# Reading a nanobody interface on CheW

The target is CheW from Helicobacter, a chemotaxis protein that couples chemoreceptors to the kinase CheA.

Target sequence: MNEQLKEVFDKQQNKKPTGEGVGFDEETLQVISFDVGSEEFAVPILNVKEIVKPIDYTRVPGTPNYVMGVFSLRGSIFPLINLRLRFGLSAIKQDQDTRYLVVYHKDEVVGFVIDKLNEAVRINYSDIDPVPDTISESEELMQGIGKREDRLITILRVENLLKRVF

The binder is a nanobody, a single antibody domain with three variable loops called CDR1, CDR2 and CDR3.

Starting sequence: QVQLQESGGGLVQAGGSLRLSCAASGTIDSINAMGWYRQAPGKQREWVAGIVSLGATVYADFVKGRFTISRDNAKNTVFLQMNSLKPEDTAVYYCNRGGRYRPSGGEPWGKGTQVTVSS

In silico complex, binder last:
């Protein structure tokens, strides 16, 4: 426990000239990319339970406008969130591109309606810009901004995205 | 149907500053990503800076520390503050919707606003 951790910290504190800049920080993050409105978003692939075409859901009265209700998947019941409304966009009619993205963190599982599924994308951590200090309360939903090829991908912080609202 | 109009360009000496504006009409939503792009003569259009819908700002390496993108949602306007301008910043500057290096979907570009930096 302590010996392995000490060597990691020693490597960090024994700075090399900047030429090698990204030592063990060069891990990649694999995400599932999708569209909401005019933007590309993503969540870490390890937080994705599954992706399904729209299925029937049951409305739940008295919930925020972005809560569509609940839906059943493989015998379990999950909340369904309209991600457009969660982000302050107008709702649109569902079409053939609409998907439910089922995301989990620890024991919480939530389905999100997305406009269109893209693909799995692998992004080097060195290509993920952290949220700047000047960003307001919305930074709590963002893990970072990934830059890949000609794309800017807003990587969501799943823990905060799944925060329950009763 | 958002219409975007760039303004604020001009002639400035190296080291100077300019502030570009991008006015949006027909505002669709309060949460939209916007980007600034530029095209110098004989070069391809390139991404300069972006502001994503949740508020983060992102910059190309060649402008980091010198340019600042900001947004006034009440006025449906996006700005690009350009400081410490260099002759290589000379280009026509465009804004567009989306948080991508290259906007997708074939959306038309506006006329842009010319920035000329003399040495």

The site on CheW mixes oily and charged surface. Strands supply the hydrophobic Phe41, Ile145 and Leu152, along with Asp35, Glu39 and Lys147. A helix adds Phe87, and loops contribute Asp129, Pro132, Met142, Glu149 and Asp150. Numbering runs sequentially along each chain and follows no antibody scheme.

All structures here are computed, and every verdict on binding is a prediction from the modeled interface, not a measurement. Each mutant carries one or more swaps in the nanobody and is compared with the template, the best design up to that point.

## The polar anchors and their CDR2 neighbors

The first mutant changes Ser53 to Arg and Arg100 to Trp. In the template, Ser53 of CDR2 hydrogen bonds to the target's Glu39 through both backbone and side chain, while Arg100 of CDR3 forms a salt bridge with the target's Asp35. Predicted binding is greatly weakened, and the mutant has no reliable placement on CheW. Two polar anchors are altered together, so this result cannot apportion the blame.

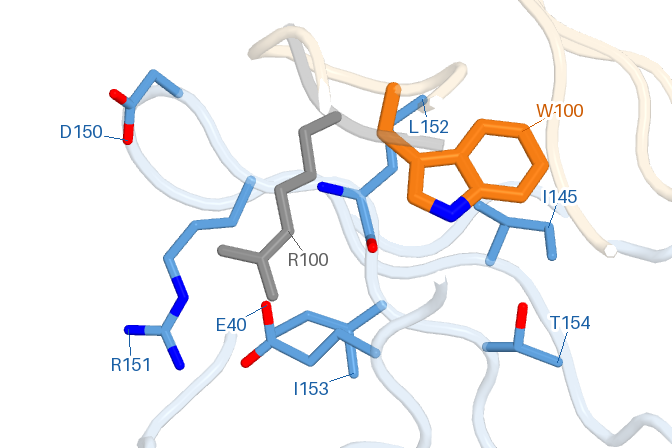
Arg100 to Trp, with the mutant laid onto the template's pose near CheW's Glu40, Asp150 and Leu152; the old side chain is gray, the new one orange and the target's residues blue. The close-ups each come from a single predicted structure, whose polar contacts are dashed; the text counts only contacts that most of the models share.

Next, Val58 goes to Ala. This CDR2 valine rests against the target's Ile145 and Lys147. Once the swap is made, the modeled interaction is badly undermined, and no trustworthy pose emerges. Trimming the side chain may cost hydrophobic contact that nothing in this particular template replaces.

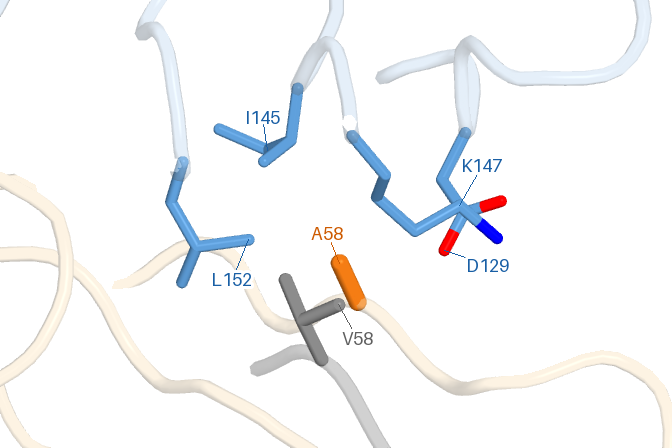
Val58 to Ala, with the target's Asp129, Ile145, Lys147 and Leu152.

The third mutant changes Ser53 to Pro and Arg100 to Glu, replacing the partners of the target's Glu39 and Asp35. This variant is predicted to bind far less strongly, and its position is uncertain. Proline has neither a backbone NH nor a hydroxyl to offer, and glutamate brings negative charge toward an acidic surface. Either could be responsible.

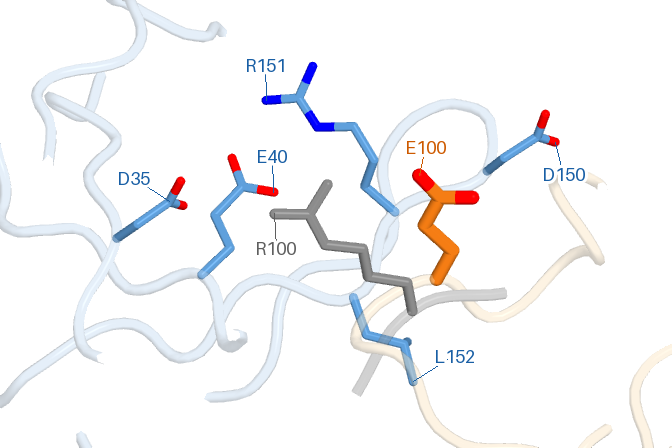
Arg100 to Glu, with the target's Asp35, Glu40, Asp150 and Arg151.

Now Ser53 goes to Arg alone, testing the position that hydrogen bonds to CheW's Glu39. Predicted binding drops steeply, again without a dependable pose. Arginine complements glutamate in charge, but a close hydrogen bond also requires the proper reach, and the small serine probably fits where a long chain cannot. This swap would suffice to explain the first mutant's result.

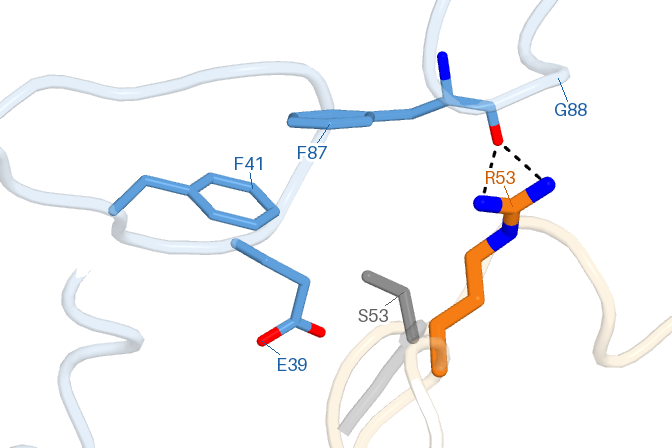
Ser53 to Arg, with the target's Glu39, Phe41 and Phe87.

## CDR2 and the hydrophobic patch

Val52, which leans on the target's Ile145, goes to Ile. The prediction is for much weaker binding than the template's, and the model cannot settle on a placement. Since the swap adds just one methylene group and keeps the chemistry, the likely inference is that there is little spare room here.

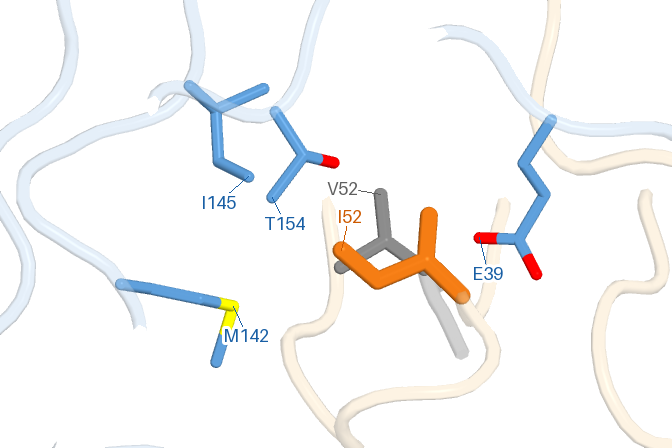
Val52 to Ile, with the target's Glu39, Met142, Ile145 and Thr154.

Gly55 goes to Arg, at a position with no consistent contact with CheW. With this swap, the computed interaction is severely undermined and the pose becomes doubtful. Lost contacts cannot explain that. Glycine permits backbone angles that other residues resist, so it may shape the CDR2 turn, or arginine may simply be too bulky.

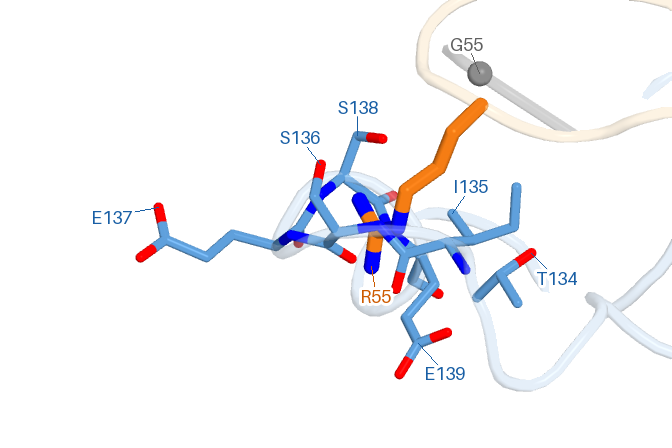
Gly55 to Arg, with the mutant laid onto the template's pose beside the target's stretch from Thr134 to Glu139.

Leu54 goes to Trp. The leucine nestles among the target's Phe41, Phe87 and Met142, and its backbone hydrogen bonds to the target's Ser138. The variant is expected to bind much less strongly, and no convincing complex forms in the model. An oily pocket selects for shape too, and this one seems to suit leucine better than a broad, rigid indole.

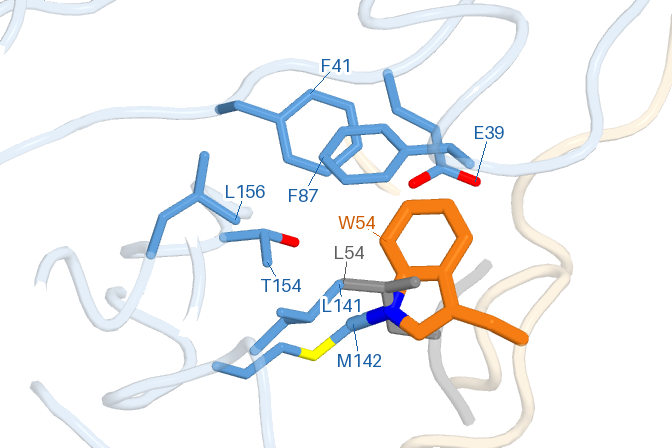
Leu54 to Trp, with the target's Phe41, Phe87, Met142 and Leu156.

## CDR3 and the acidic loop

Tyr101 goes to Arg. The tyrosine lies against the target's Glu149, Asp150 and Leu152, with a backbone-to-backbone hydrogen bond to Asp150. Predicted binding rises, and this mutant becomes the template. Arg101 keeps that backbone bond, still contacts Asp150 and Leu152, and adds a hydrogen bond to the backbone of Glu149. A long, positive hydrogen bond donor plausibly suits this acidic loop better than an aromatic ring.

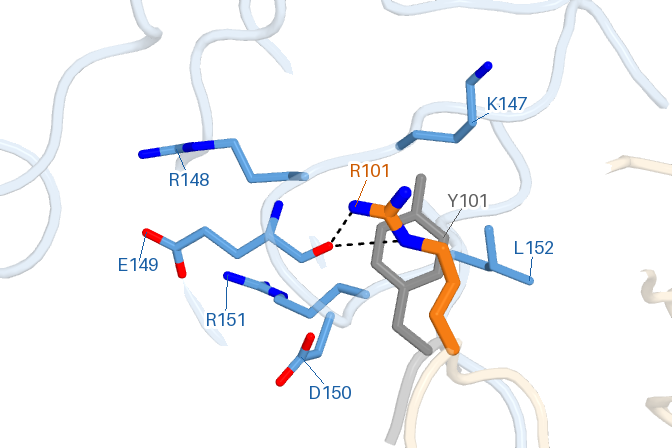
Tyr101 to Arg, with the target's Glu149, Asp150, Arg151 and Leu152.

Arg100 then goes to Lys. In the new template, the arginine shows no salt bridge and only grazes the target's Asp150 and Leu152. Predicted binding is essentially unchanged, so the template stays. Lys100 merely brushes Asp150. The swap preserves the charge of a lightly engaged side chain, which probably explains why it matters so little here.

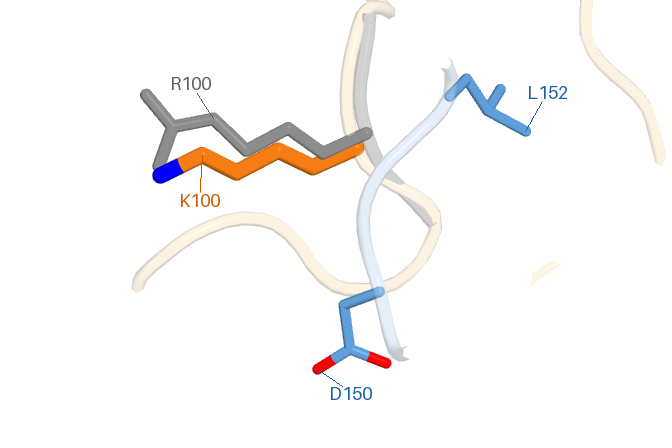
Arg100 to Lys, with the target's Asp150 and Leu152.

## The hydrophobic contacts of positions 58 and 54

Val58, now touching the target's Ile145, goes to Leu. Once this swap is made, the modeled interaction is heavily undermined. Leu58 still meets Ile145, so the contacts do not explain the loss. The longer, differently branched side chain may sit awkwardly between the two proteins.

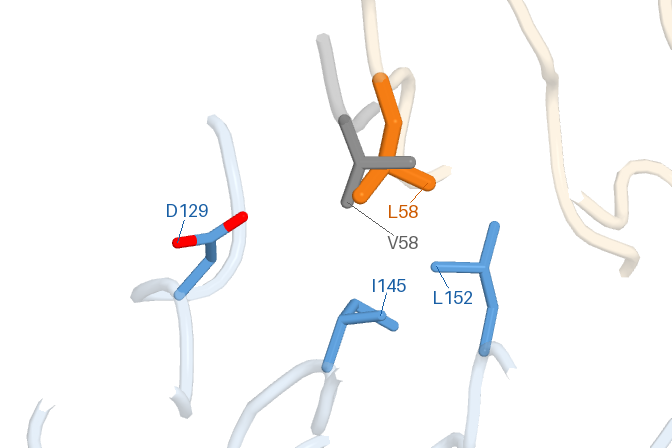
Val58 to Leu, with the target's Asp129, Ile145 and Leu152.

Leu54 goes to Phe. Here the leucine contacts the target's Phe41, Phe87, Ser138 and Met142, and retains its backbone hydrogen bond to Ser138. The variant is predicted to bind far less strongly and has no credible pose. As with tryptophan, the pocket appears to reject a flat ring, even though it is lined with aromatic residues itself.

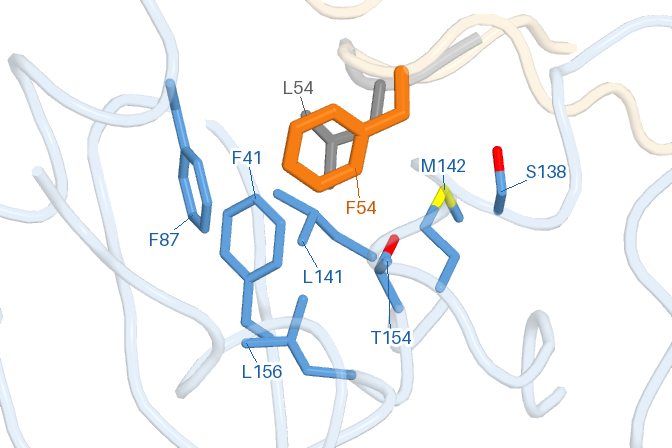
Leu54 to Phe, with the target's Phe41, Phe87, Ser138 and Met142.

## Farther along CDR3

Pro103, which has no lasting contact with CheW, goes to Thr. Computed binding rises, and Thr103 is carried forward alongside Arg101. The threonine touches the target's Asp150 and hydrogen bonds to it.

The neighbors adjust as well. The nanobody's Arg100 regains its salt bridge with Asp35 and adds a backbone-to-backbone hydrogen bond with Leu152 of the target. Arg101 trades its backbone bond to the target's Asp150 for a salt bridge with that residue. Replacing proline probably both supplies a donor and frees the loop to settle differently.

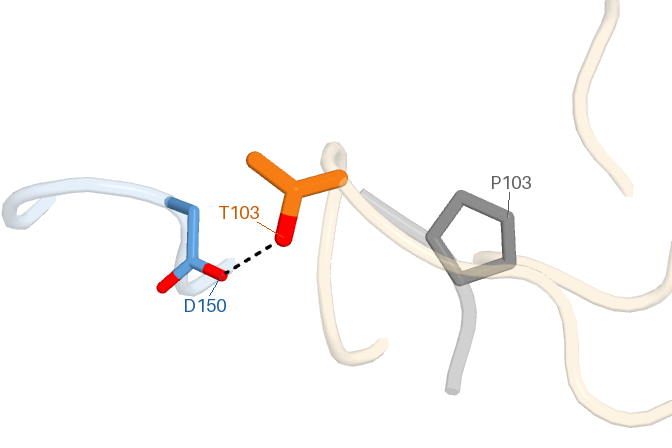
Pro103 to Thr, with the previous binder laid onto the new pose beside the target's Asp150.

## Where CDR2 meets the framework

The next mutant changes Ala56 to Gly and Val58 to Ala. Ala56 sits against the target's Met142 and Ile145, and Val58 against its Ile145 and Leu152. Predicted binding is improved relative to the template, and both swaps are kept.

Gly56 only skims the target's Pro132, Met142 and Ile145, while Ala58 contacts its Asp129, Ile145 and Lys147. The nanobody's framework residue Trp47 now reaches CheW's Lys147 and Leu152, and its Thr57 meets CheW's Pro132. In exchange, Leu54 loses its backbone bond to the target's Ser138, and Arg101 its close packing with the target's Asp150.

Smaller side chains may let this face of the nanobody lie closer. Yet Val58 to Ala alone fares very poorly in the starting design. The difference could come from Gly56, from the altered CDR3 or from both, so neither swap earns the credit separately.

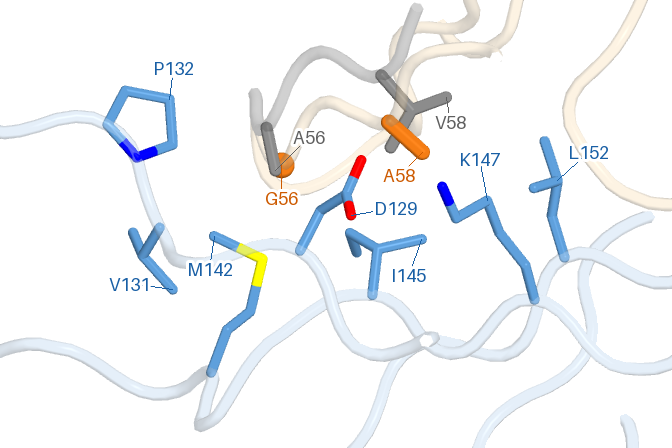
Ala56 to Gly and Val58 to Ala, with the target's Asp129, Pro132, Met142, Ile145 and Lys147.

## The charged residues of CDR3

Arg100 goes to Gly and Arg101 back to Tyr. In the template, Arg100 bonds to the target's Asp35 and the backbone of its Leu152. Arg101 pairs with the target's Asp150 and lies along its Arg151, despite their like charges. With both swaps made, the predicted interaction is undermined.

Gly100 makes only glancing contact with the target's Asp150, Arg151 and Leu152, and Tyr101 rests on Arg151. The nanobody's Ala58 gains contact with Leu152, but its Arg102 loses a contact with CheW's Lys147 and hydrogen bonds to CheW's Glu149 and Asp150. Removing both salt bridges, and unsettling a neighbor, is the likely cost.

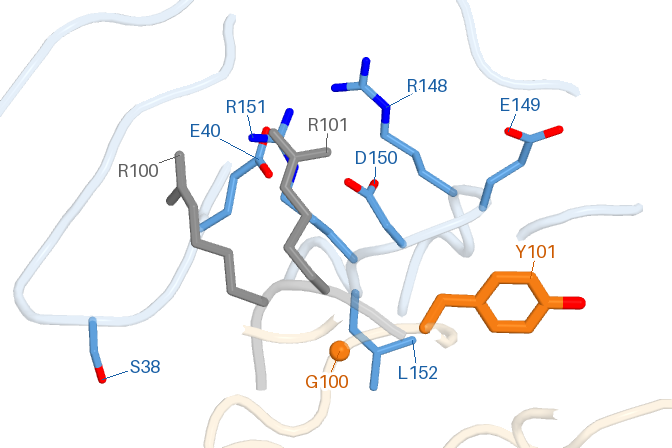
Arg100 to Gly and Arg101 to Tyr, with the target's Glu149, Asp150, Arg151 and Leu152.

Another mutant changes Leu54 to Lys and Arg100 to Lys. Leu54 occupies the target's Phe41, Phe87 and Met142 pocket, and Arg100 holds the target's Asp35 and Leu152. This variant is expected to bind much less strongly.

Lys54 keeps only Met142, and Lys100 just brushes the target's Asp35, Glu40 and Asn118. CDR1 picks up contacts with the target's Ser38, Glu39 and Leu89, but the nanobody's Thr57, Arg101 and Arg102 each lose an interaction. A charge in an oily pocket is the obvious suspect. Still, lysine's earlier neutral result at position 100 comes from a template without the Asp35 salt bridge, so both swaps may contribute.

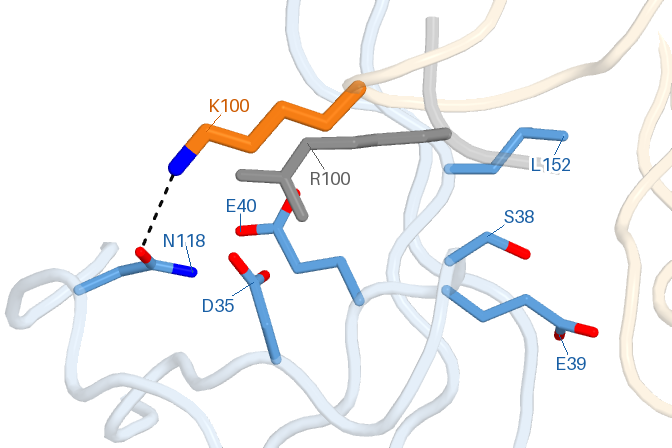
Arg100 to Lys, with the target's Asp35, Glu40, Asn118 and Leu152.

Arg100 goes to Tyr on its own, replacing the residue that bonds to the target's Asp35 and Leu152. Predicted binding drops sharply. Tyr100 hydrogen bonds to the backbone of the target's Glu149 and lies along the stretch from there to Leu152, but the whole pose shifts. The nanobody's Val52 gains the target's Leu152, while Trp47, Thr57 and Ala58 lose their respective contacts with CheW's Leu152, Pro132 and Asp129. The ring's new local contacts apparently cannot repay the lost salt bridge and the disturbed fit elsewhere.

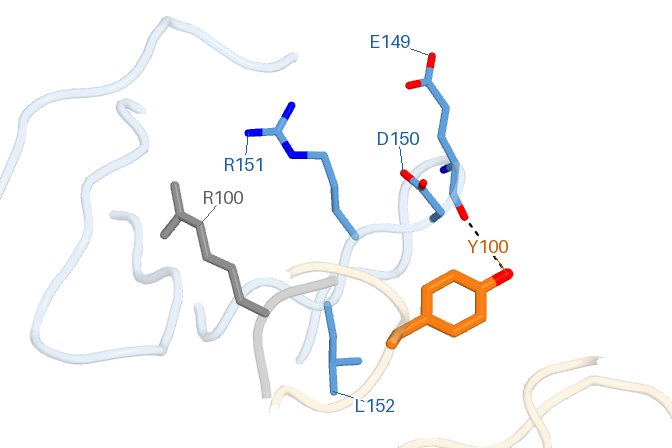
Arg100 to Tyr, with the previous binder laid onto the new pose beside the target's Glu149, Asp150, Arg151 and Leu152.

## The whole interface

The best design carries Ala56 to Gly, Val58 to Ala, Tyr101 to Arg and Pro103 to Thr. It is predicted to bind far better than the starting nanobody, and its modeled interface is a confident one.

Final sequence: QVQLQESGGGLVQAGGSLRLSCAASGTIDSINAMGWYRQAPGKQREWVAGIVSLGGTAYADFVKGRFTISRDNAKNTVFLQMNSLKPEDTAVYYCNRGGRRRTSGGEPWGKGTQVTVSS

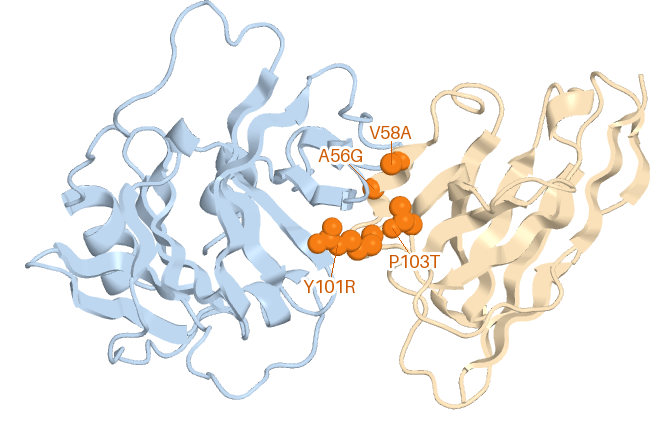
The final complex, with the target pale blue, the binder pale orange and the side chains that differ from the start shown as orange spheres.

The predictions favor a closely fitted CDR2: Val52 against the target's Ile145, Ser53 hydrogen bonding to its Glu39, Leu54 in its Phe41, Phe87 and Met142 pocket, and glycine at position 55. Gly56 and Ala58 are favored as a pair, in the setting of the revised CDR3. Around them, the nanobody's Trp47 covers CheW's Lys147 and Leu152, Tyr59 hydrogen bonds through its backbone to Asp129 and Lys147, and Asp61 and Lys64 form salt bridges with the target's Lys147 and Asp129, respectively.

In CDR3, the predictions favor positive charge and hydrogen bond donors. Arg100 pairs with the target's Asp35, while Arg101, Arg102 and Thr103 gather around its Asp150. They disfavor added bulk at binder positions 52 through 55 and 58, rings or charge in place of Leu54, and an aromatic ring in place of Arg100.